# A helical minibinder on an F420-dependent oxidoreductase

The starting design is a 91-residue minibinder that lays its fourth helix across the target's strands and trails an acidic tail beside a basic patch. The target is a TIGR03618 family F420-dependent PPOX class oxidoreductase from an Actinomycetes bacterium. All structures and binding changes here come from computer predictions, not measurements.

Target sequence: MNHLDAIDPELFNNPFATLTTLGAGGDPQMTAVWFRVEDGKILISATARRRKVKNLMADPRCSLFIFHPTTGDYCVELRGTAQVVDDADYAIADLISPRYNADFRGFDSPTDRRMGIIVTPERVIVTDVRAH

Starting binder: SSFLDELLEMIKFLKERGFTFELTFKIILGIILYKVKDVDELEKYQDKLQKRLKKTKDPKERLRIMMLINIFAMAIAFRSGGDGGDSGEDD

Folding the sequences together gives this model.
Amino acid sequence: MNHLDAIDPELFNNPFATLTTLGAGGDPQMTAVWFRVEDGKILISATARRRKVKNLMADPRCSLFIFHPTTGDYCVELRGTAQVVDDADYAIADLISPRYNADFRGFDSPTDRRMGIIVTPERVIVTDVRAH
Amino acid sequence: SSFLDELLEMIKFLKERGFTFELTFKIILGIILYKVKDVDELEKYQDKLQKRLKKTKDPKERLRIMMLINIFAMAIAFRSGGDGGDSGEDD
């Protein structure tokens, strides 16, 4: 099942999503991220030292929250789980970066370790009040 | 009234005056970044908003709270040294 099929595709024109990850004791971290929709999954790139990467390696549960880019009357929460993978060859990063006219290699120091975060949606919560 | 109450009322006011979602988002983000410098304080405000969201049933008020939670998420990314595609706080 592709959970993203229920979503207005214009939602994904927003360049940012809010990723929520769970720290010790279930303490949430909520930060803005770049993303790419790929084959019913959401791809995110982060370096291994980031708290969100450490959180997901300990507890894969997460959510992504996205507003429609032009109206505050439509938004979506995607609940799911994330797989964290080594992205030393920048394969996942290179899928994400073209939309942002960027290159993740330019952000990384020699000691950084680029990781891919692959979110599998399991539940979609749509808030749509555009007709009201 | 609290700082969060003032921000929620301002979001409502700007929408009533015909401001776009994008411009409203930028105005409120600017206020938050001006008034709050500490990532821990930003996270505390965001936690309060999450608790308030759980108690709120009105769909329009829920959207304003959700919008404000996301504006705080952007502020946290900014204060944590975000670099476009890799945001969040270092250990």
């Amino acid at each position: 099942m592709n959970h993203l099929d229920a979503i207005d595709p214009e939602l994904f024109n927003n360049p940012f999503a809010t990723l929520t990850t769970l720290g010790a004791g279930g303490d949430p971290q909520m930060t803005a991220v770049w993303f790419r929709v790929e084959d019913g999954k959401i791809l995110i790139s982060a370096t291994a030292r980031r708290r969100k990467v450490k959180n997901l390696m300990a507890d894969p549960r997460c959510s992504l929250f996205i507003f429609h880019p032009t109206t505050g009357d439509y938004c979506v929460e995607l609940r799911g789980t994330a797989q964290v993978v080594d992205d030393a060859d920048y394969a996942i990063a290179d899928l994400i970066s073209p939309r942002y006219n960027a290159d993740f290699r330019g952000f990384d120091s020699p000691t950084d370790r680029r990781m891919g975060i692959i979110v599998t949606p399991e539940r979609v919560i749509v808030t749509d009040v555009r007709a009201h | 009234s609290s700082f969060l109450d003032e921000l929620l009322e301002m979001i409502k006011f700007l929408k009533e005056r015909g401001f776009t979602f994008e411009l409203t988002f930028k105005i409120i983000l600017g206020i938050i970044l001006y008034k709050v410098k500490d990532v821990d304080e930003l996270e505390k405000y965001q936690d309060k908003l999450q608790k308030r969201l759980k108690k709120t049933k009105d769909p329009k008020e829920r959207l304003r709270i959700m919008m404000l939670i996301n504006i705080f998420a952007m502020a946290i990314a900014f204060r944590s040294g975000g670099d476009g595609g890799d945001s969040g706080e270092d250990d």

The binder's helix 4 covers target Phe16, Thr18, Met30, Phe65 and Phe67, while its tail pairs with target Arg49, Arg50, Arg51 and Lys54. Each candidate mutates the incumbent, meaning the best binder so far.

## The tail and the ends of helix 4

Is the Gly84Met candidate predicted to be a poorer binder than the starting design?

Result: Yes, a poorer one. This tail glycine only grazes target Trp34. Methionine lies against target Arg50 instead, while binder Gln46, Leu63 and Ala73 each lose packing, which may outweigh the gain.

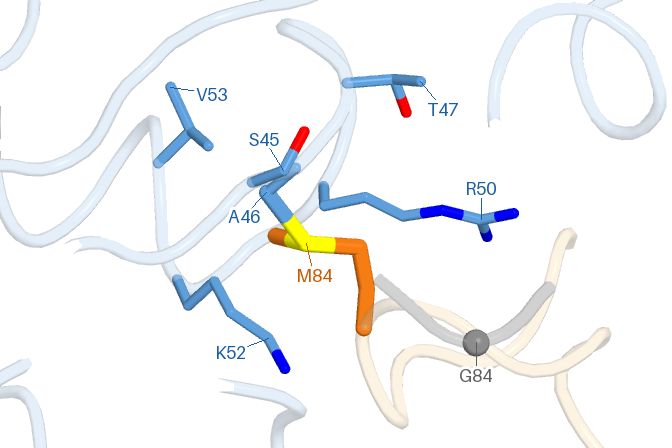
Gly84Met near target Arg50 and Lys52, with the old binder laid onto the new pose (old side chain gray, new one orange, target residues blue). Each close-up shows one of several predicted models, with close polar atoms joined by dashes; a bond that most other predictions lack is treated as absent in the text.

Would Ser80Lys, in helix 4, hurt the binder's modelled grip?

Result: Yes, it would weaken it. Serine brushes target Arg50, and the lysine candidate has no reliable placement. A positive charge may be unwelcome beside that arginine.

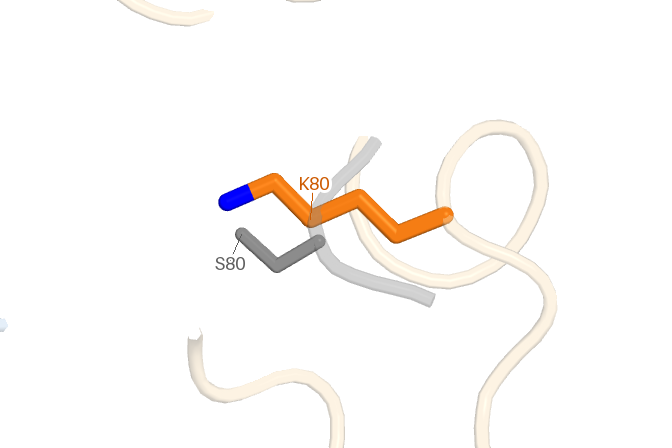
Ser80Lys, with no target residue close enough to be drawn.

Does Lys60His, early in helix 4, bring about stronger predicted binding?

Result: Yes, stronger, and it becomes the incumbent. Lysine has no lasting partner, whereas histidine rests on target Val129, plausibly because a compact ring suits that nonpolar surface. Binder Ala73 also gains a backbone hydrogen bond with target Ala32.

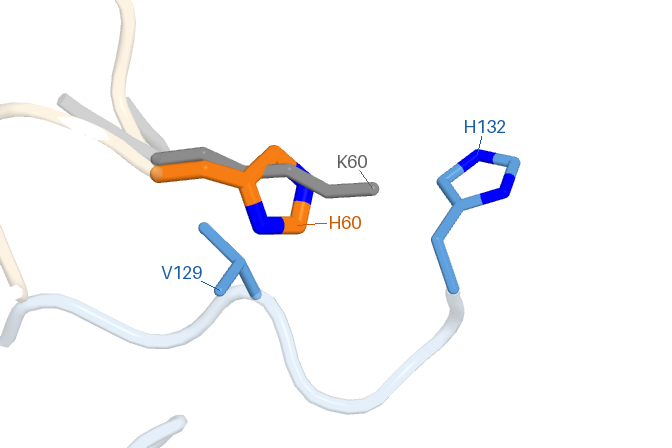
Lys60His beside target Val129 and His132.

## The hydrophobic face and its charged edges

Do Phe21Leu, Met66Arg, Glu89Phe and Asp91Asn together render the binder less effective in the model?

Result: Yes, far less effective. In the incumbent, Phe21 of helix 2 and Met66 of helix 4 both touch target Phe67, and the tail's Glu89 and Asp91 form salt bridges with target Arg51. The candidate finds no convincing pose, and no single mutation can be blamed.

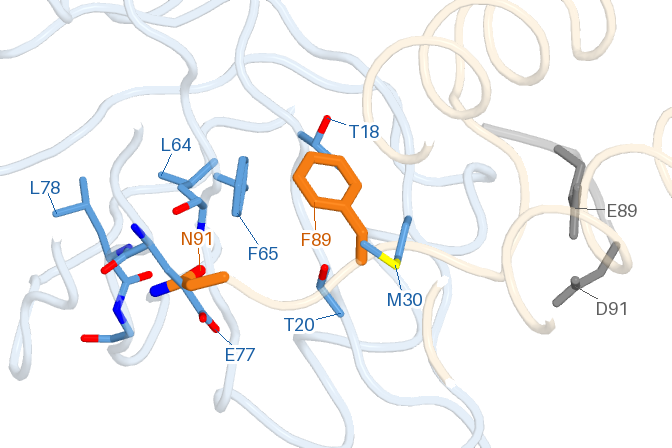
Glu89Phe and Asp91Asn, with the candidate laid onto the earlier design's pose, near target Met30, Phe65 and Glu77.

With Lys15Asp, Gln50Met, Leu63Ile and Ala73Ser, is predicted binding increased, decreased or unchanged?

Result: Decreased. In helix 1, a salt bridge with target Asp73 gives way to neighboring negative charges, a plausible cost. The binder's Met50 keeps contact with target Met30, its Ile63 spreads to target Tyr74 and Cys75, and its Ser73 hydrogen-bonds to target Thr18 but loses the backbone bond to target Ala32. These effects cannot be separated.

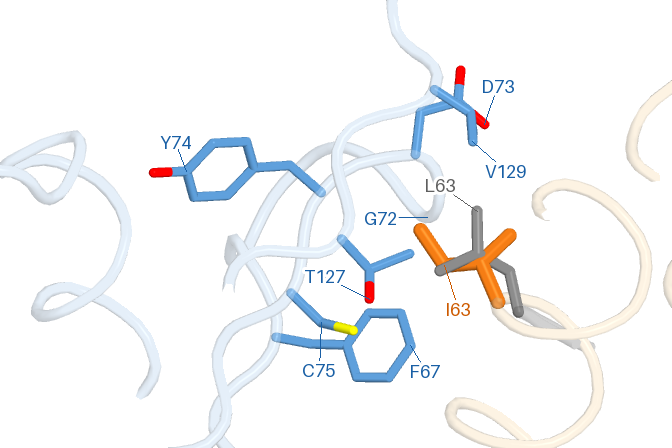
Leu63Ile among target Phe67, Asp73, Cys75, Thr127 and Val129.

After Pro59Trp, Gly84Met, Gly85Leu and Gly88Tyr, is the binder expected to bind more or less avidly?

Result: Much less avidly, it seems. Originally, binder Pro59 touches target Val129, Gly84 skims target Trp34, and Gly85 and Gly88 make backbone hydrogen bonds to target Trp34 and Arg50. With bulky replacements, no dependable pose emerges. Crowding or a stiffer tail could be responsible.

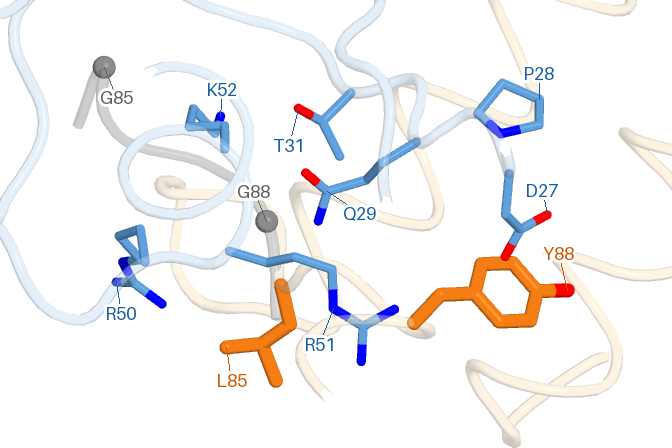
Gly88Tyr and Gly85Leu, with the candidate laid onto the earlier design's pose, near target Gln29, Arg50 and Arg51.

Is a candidate with Phe21Leu, His60Asn, Leu63Arg and Glu89Ala predicted to be a poorer binder than the incumbent?

Result: Yes, far poorer. The replaced binder residues meet target Phe67 (Phe21 and Leu63), Val129 (His60 and Leu63) and Arg51 (Glu89). The new complex is too uncertain to interpret, though placing a charge in Leu63's largely nonpolar setting could be costly.

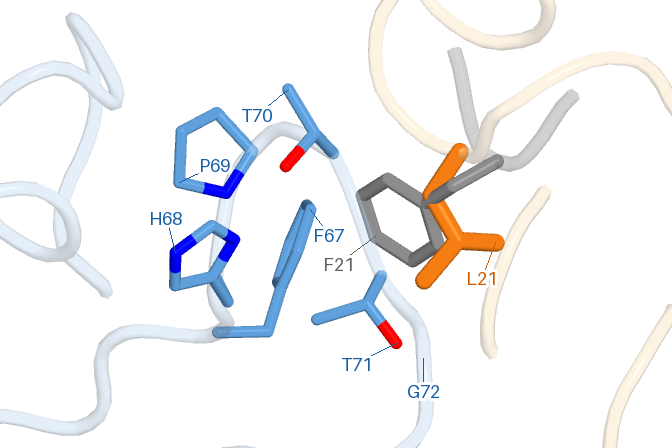
Phe21Leu beside the target stretch from Phe67 to Gly72.

Would Met66Arg alone hurt the modelled grip?

Result: No, it would improve it, and this candidate takes over as incumbent. Arginine keeps methionine's packing on target Phe65 and Phe67 and adds a salt bridge with target Glu77. Its hydrocarbon stem apparently serves the rings while its tip reaches the acid. A helpful mutation can therefore hide in a losing combination, as this one did earlier.

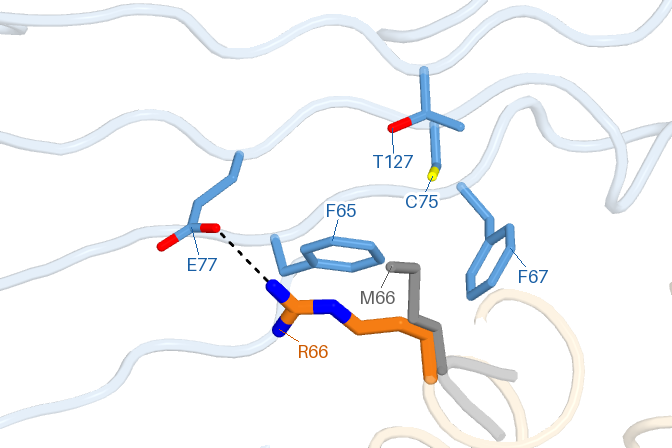
Met66Arg with target Phe65, Phe67 and Glu77.

## The tail and helix 3

Does Gly84Leu bring about stronger predicted binding?

Result: No, binding weakens sharply. Glycine makes only glancing contact with target Trp34, and the leucine candidate cannot be placed with confidence. The contacts do not explain so large a drop.

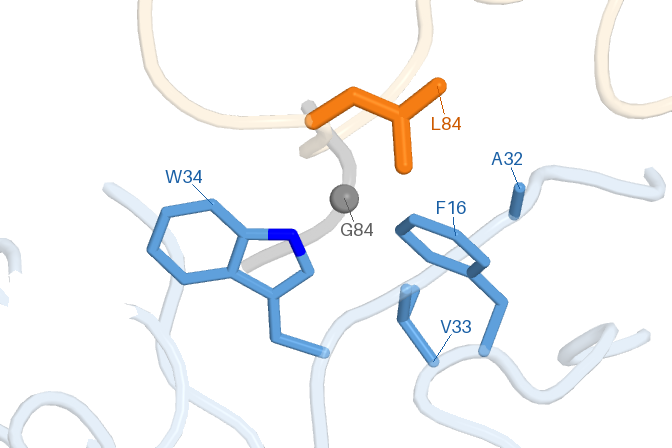
Gly84Leu near target Phe16, Ala32, Val33 and Trp34.

Does Glu43Asp, in helix 3, render the binder less effective in the model?

Result: Yes, less effective. Glutamate forms a salt bridge with target Arg51, while aspartate, one carbon shorter, holds no steady contact. Binder Gln46 also loses its hydrogen bond to the backbone of target Met30. Reach seems to matter as well as charge.

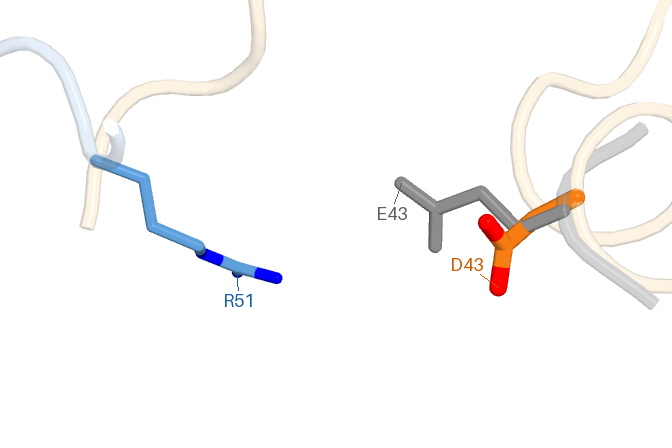
Glu43Asp and target Arg51.

With Gln50Leu, Asn70Ser, Gly84Phe and Ser87Ala, is predicted binding increased, decreased or unchanged?

Result: Increased, and the whole set enters the incumbent. Binder Phe84 now nestles against target Phe16, Ala32, Val33 and Trp34, and binder Leu50 offers target Met30 a nonpolar partner. The binder's Ser70 gives up asparagine's hydrogen bond to target Thr18, and its Ala87, like the serine before it, makes little contact. A flat ring may fit position 84 in a way methionine and leucine do not, but no candidate isolates its contribution.

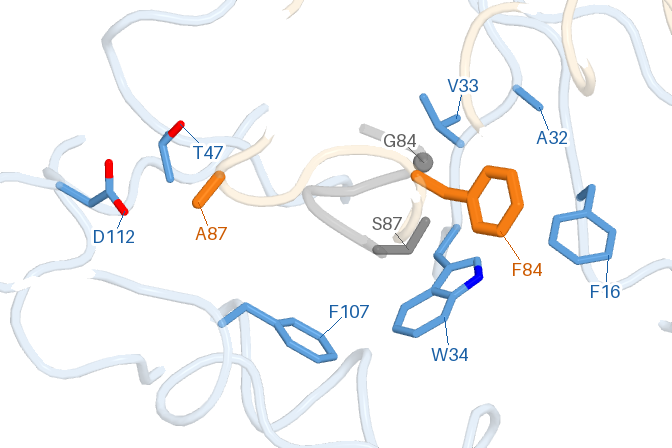
Gly84Phe and Ser87Ala among target Phe16, Ala32, Val33, Trp34, Phe107 and Asp112.

## Along helix 4 and the tail

After Leu63Ala, is the binder expected to bind more or less avidly?

Result: Less avidly, it seems. Leucine sits against target Asp73, Thr127 and Val129, whereas alanine merely grazes target Phe67 and Gly72. The methyl group probably leaves this space underfilled.

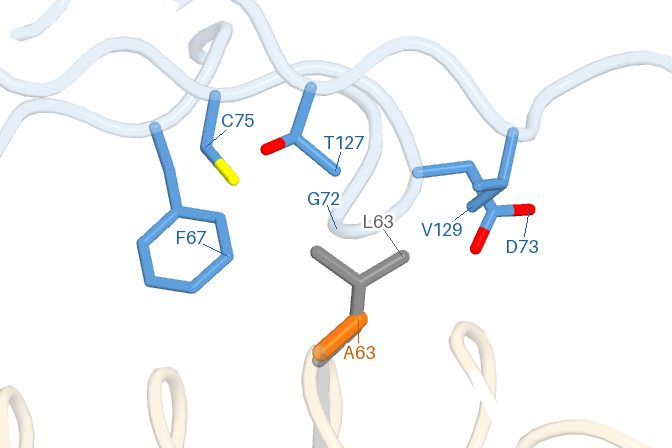
Leu63Ala near target Phe67, Gly72, Asp73, Thr127 and Val129.

Is the Glu89Phe candidate predicted to be a poorer binder than the incumbent?

Result: No, an equivalent one, and the incumbent stays. By now this tail glutamate only brushes target Arg49, so there seems little to lose. Phenylalanine finds no regular partner, and binder Asp90 loses its salt bridge with target Arg50 at no evident cost.

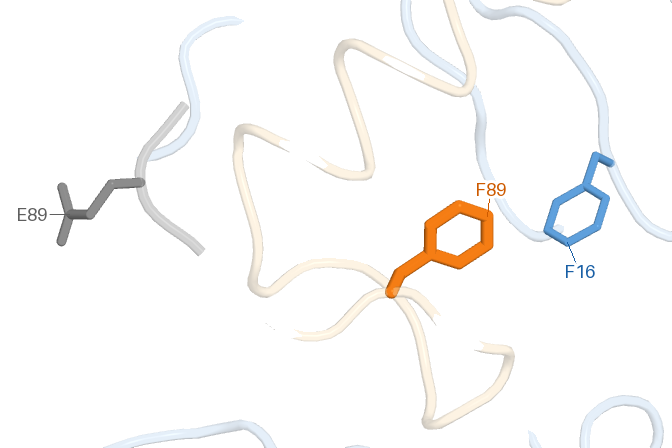
Glu89Phe and target Phe16, with the old binder laid onto the new pose.

Would Ser80Gln hurt the modelled grip?

Result: No, it should hold steady, so serine remains. A light touch on target Arg50 becomes a backbone hydrogen bond, without clear benefit. Tolerance of this long, neutral side chain suggests that lysine's earlier difficulty was its charge.

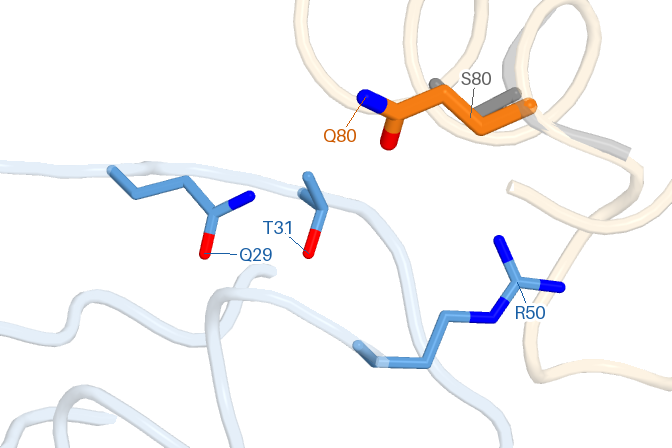
Ser80Gln near target Gln29, Thr31 and Arg50.

Does Glu89Arg bring about stronger predicted binding?

Result: No; it roughly matches the incumbent and is not adopted. In place of glutamate's faint contact with target Arg49, arginine lies against target Arg51, their backbones hydrogen-bonded. Repulsion between the like charges may offset those gains.

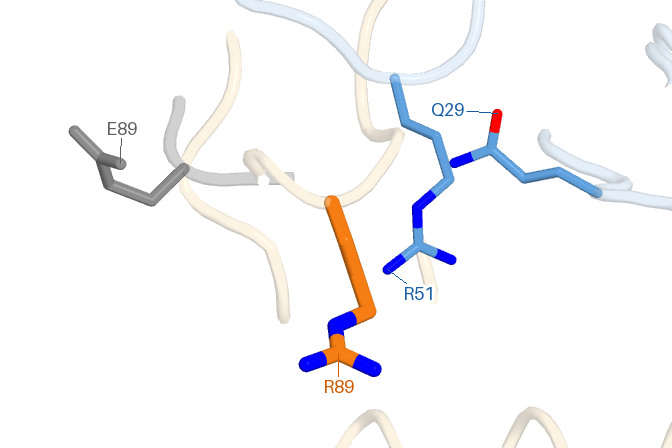
Glu89Arg near target Gln29 and Arg51, with the old binder laid onto the new pose.

Does Ala73Phe, in helix 4, render the binder less effective in the model?

Result: Yes, far less effective. Alanine tucks against target Thr18 and Thr31, close enough for a backbone hydrogen bond with target Ala32. Phenylalanine yields no trustworthy pose, probably because so close an approach leaves no room for a ring.

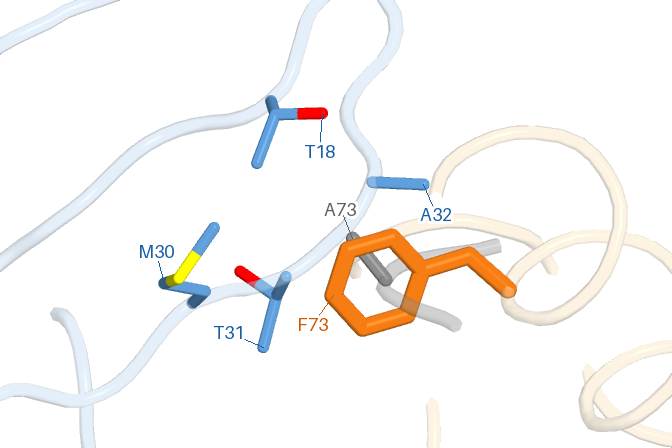
Ala73Phe against target Thr18, Met30, Thr31 and Ala32.

## Helix 2 and the tail

With Phe21Glu, is predicted binding increased, decreased or unchanged?

Result: Greatly decreased. Phenylalanine covers target Phe67, Thr71 and Gly72. Glutamate stays by that loop and hydrogen-bonds to the backbone of target Gly72, but loses target Phe67. A polar bond appears to be poor compensation for aromatic packing.

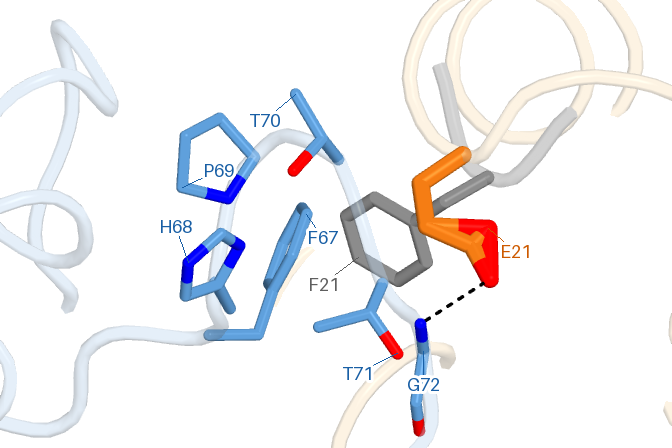
Phe21Glu beside target Phe67, Pro69, Thr71 and Gly72.

After Phe21Asn, Ala73Thr, Ala87Gln and Asp91Glu, is the binder expected to bind more or less avidly?

Result: Much less avidly, it seems. Binder Asn21 still touches target Phe67 and bonds to the backbone of target His68 and Thr71, but lacks a ring. Binder Thr73 loses both target Thr18 and the backbone bond to target Ala32. In the tail, Gln87 makes little contact, and Glu91 trades target Lys54 for Arg51, which binder Glu43 lets go. The single mutations point to positions 21 and 73, without settling the matter.

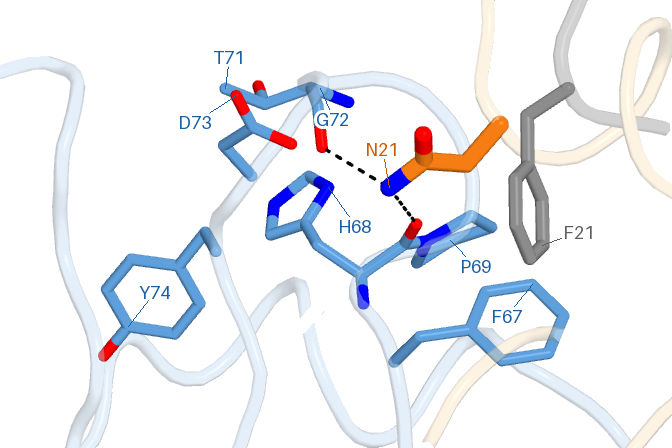
Phe21Asn beside target Phe67, His68, Pro69, Thr71 and Gly72.

Is the Ala87Asp candidate predicted to be a poorer binder than the incumbent?

Result: No, an equivalent one, and alanine stays. Alanine only skims target Arg50, Phe107 and Asp112, and aspartate has no consistent contact. Binder Asp90 again loses its salt bridge with target Arg50, suggesting that this pairing contributes little.

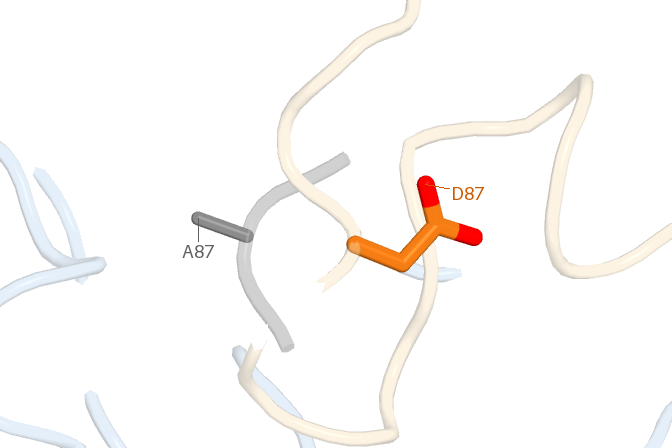
Ala87Asp, with the old binder laid onto the new pose and no target residue close enough to be drawn.

## The whole interface

The best design carries Gln50Leu, Lys60His, Met66Arg, Asn70Ser, Gly84Phe and Ser87Ala. It is predicted to bind far better than the start, with a confidently modelled interface.

Final binder: SSFLDELLEMIKFLKERGFTFELTFKIILGIILYKVKDVDELEKYQDKLLKRLKKTKDPHERLRIRMLISIFAMAIAFRSGGDFGDAGEDD

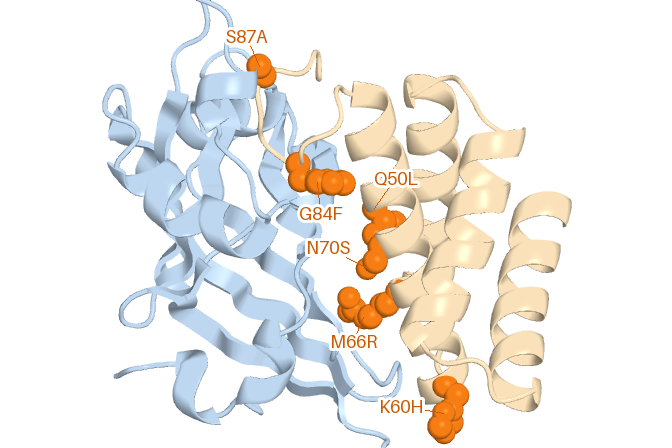
The final complex, with the target pale blue, the binder pale orange and side chains that differ from the start as orange spheres.

The predictions favor close packing at the center. The binder does best with aromatic Phe21 against target Phe67, hydrophobic Leu63 by target Thr127 and Val129, and tiny Ala73 against target Thr18 and Thr31. Its His60 adds contact with target Val129. Its Phe84 beside target Phe16 and Trp34, and its Leu50 on target Met30, are supported only as part of a combination.

The predictions also favor charges that reach their partners: binder Arg66 to target Glu77, binder Glu43 to target Arg51 and, less firmly established, binder Lys15 to target Asp73. Binder positions 87 and 89 tolerate the single changes tried in the final tail.

What the predictions discourage in the binder is a polar residue at 21, a shortened side chain at 43 or 63, bulk at 73, lysine at 80, and methionine or leucine at 84.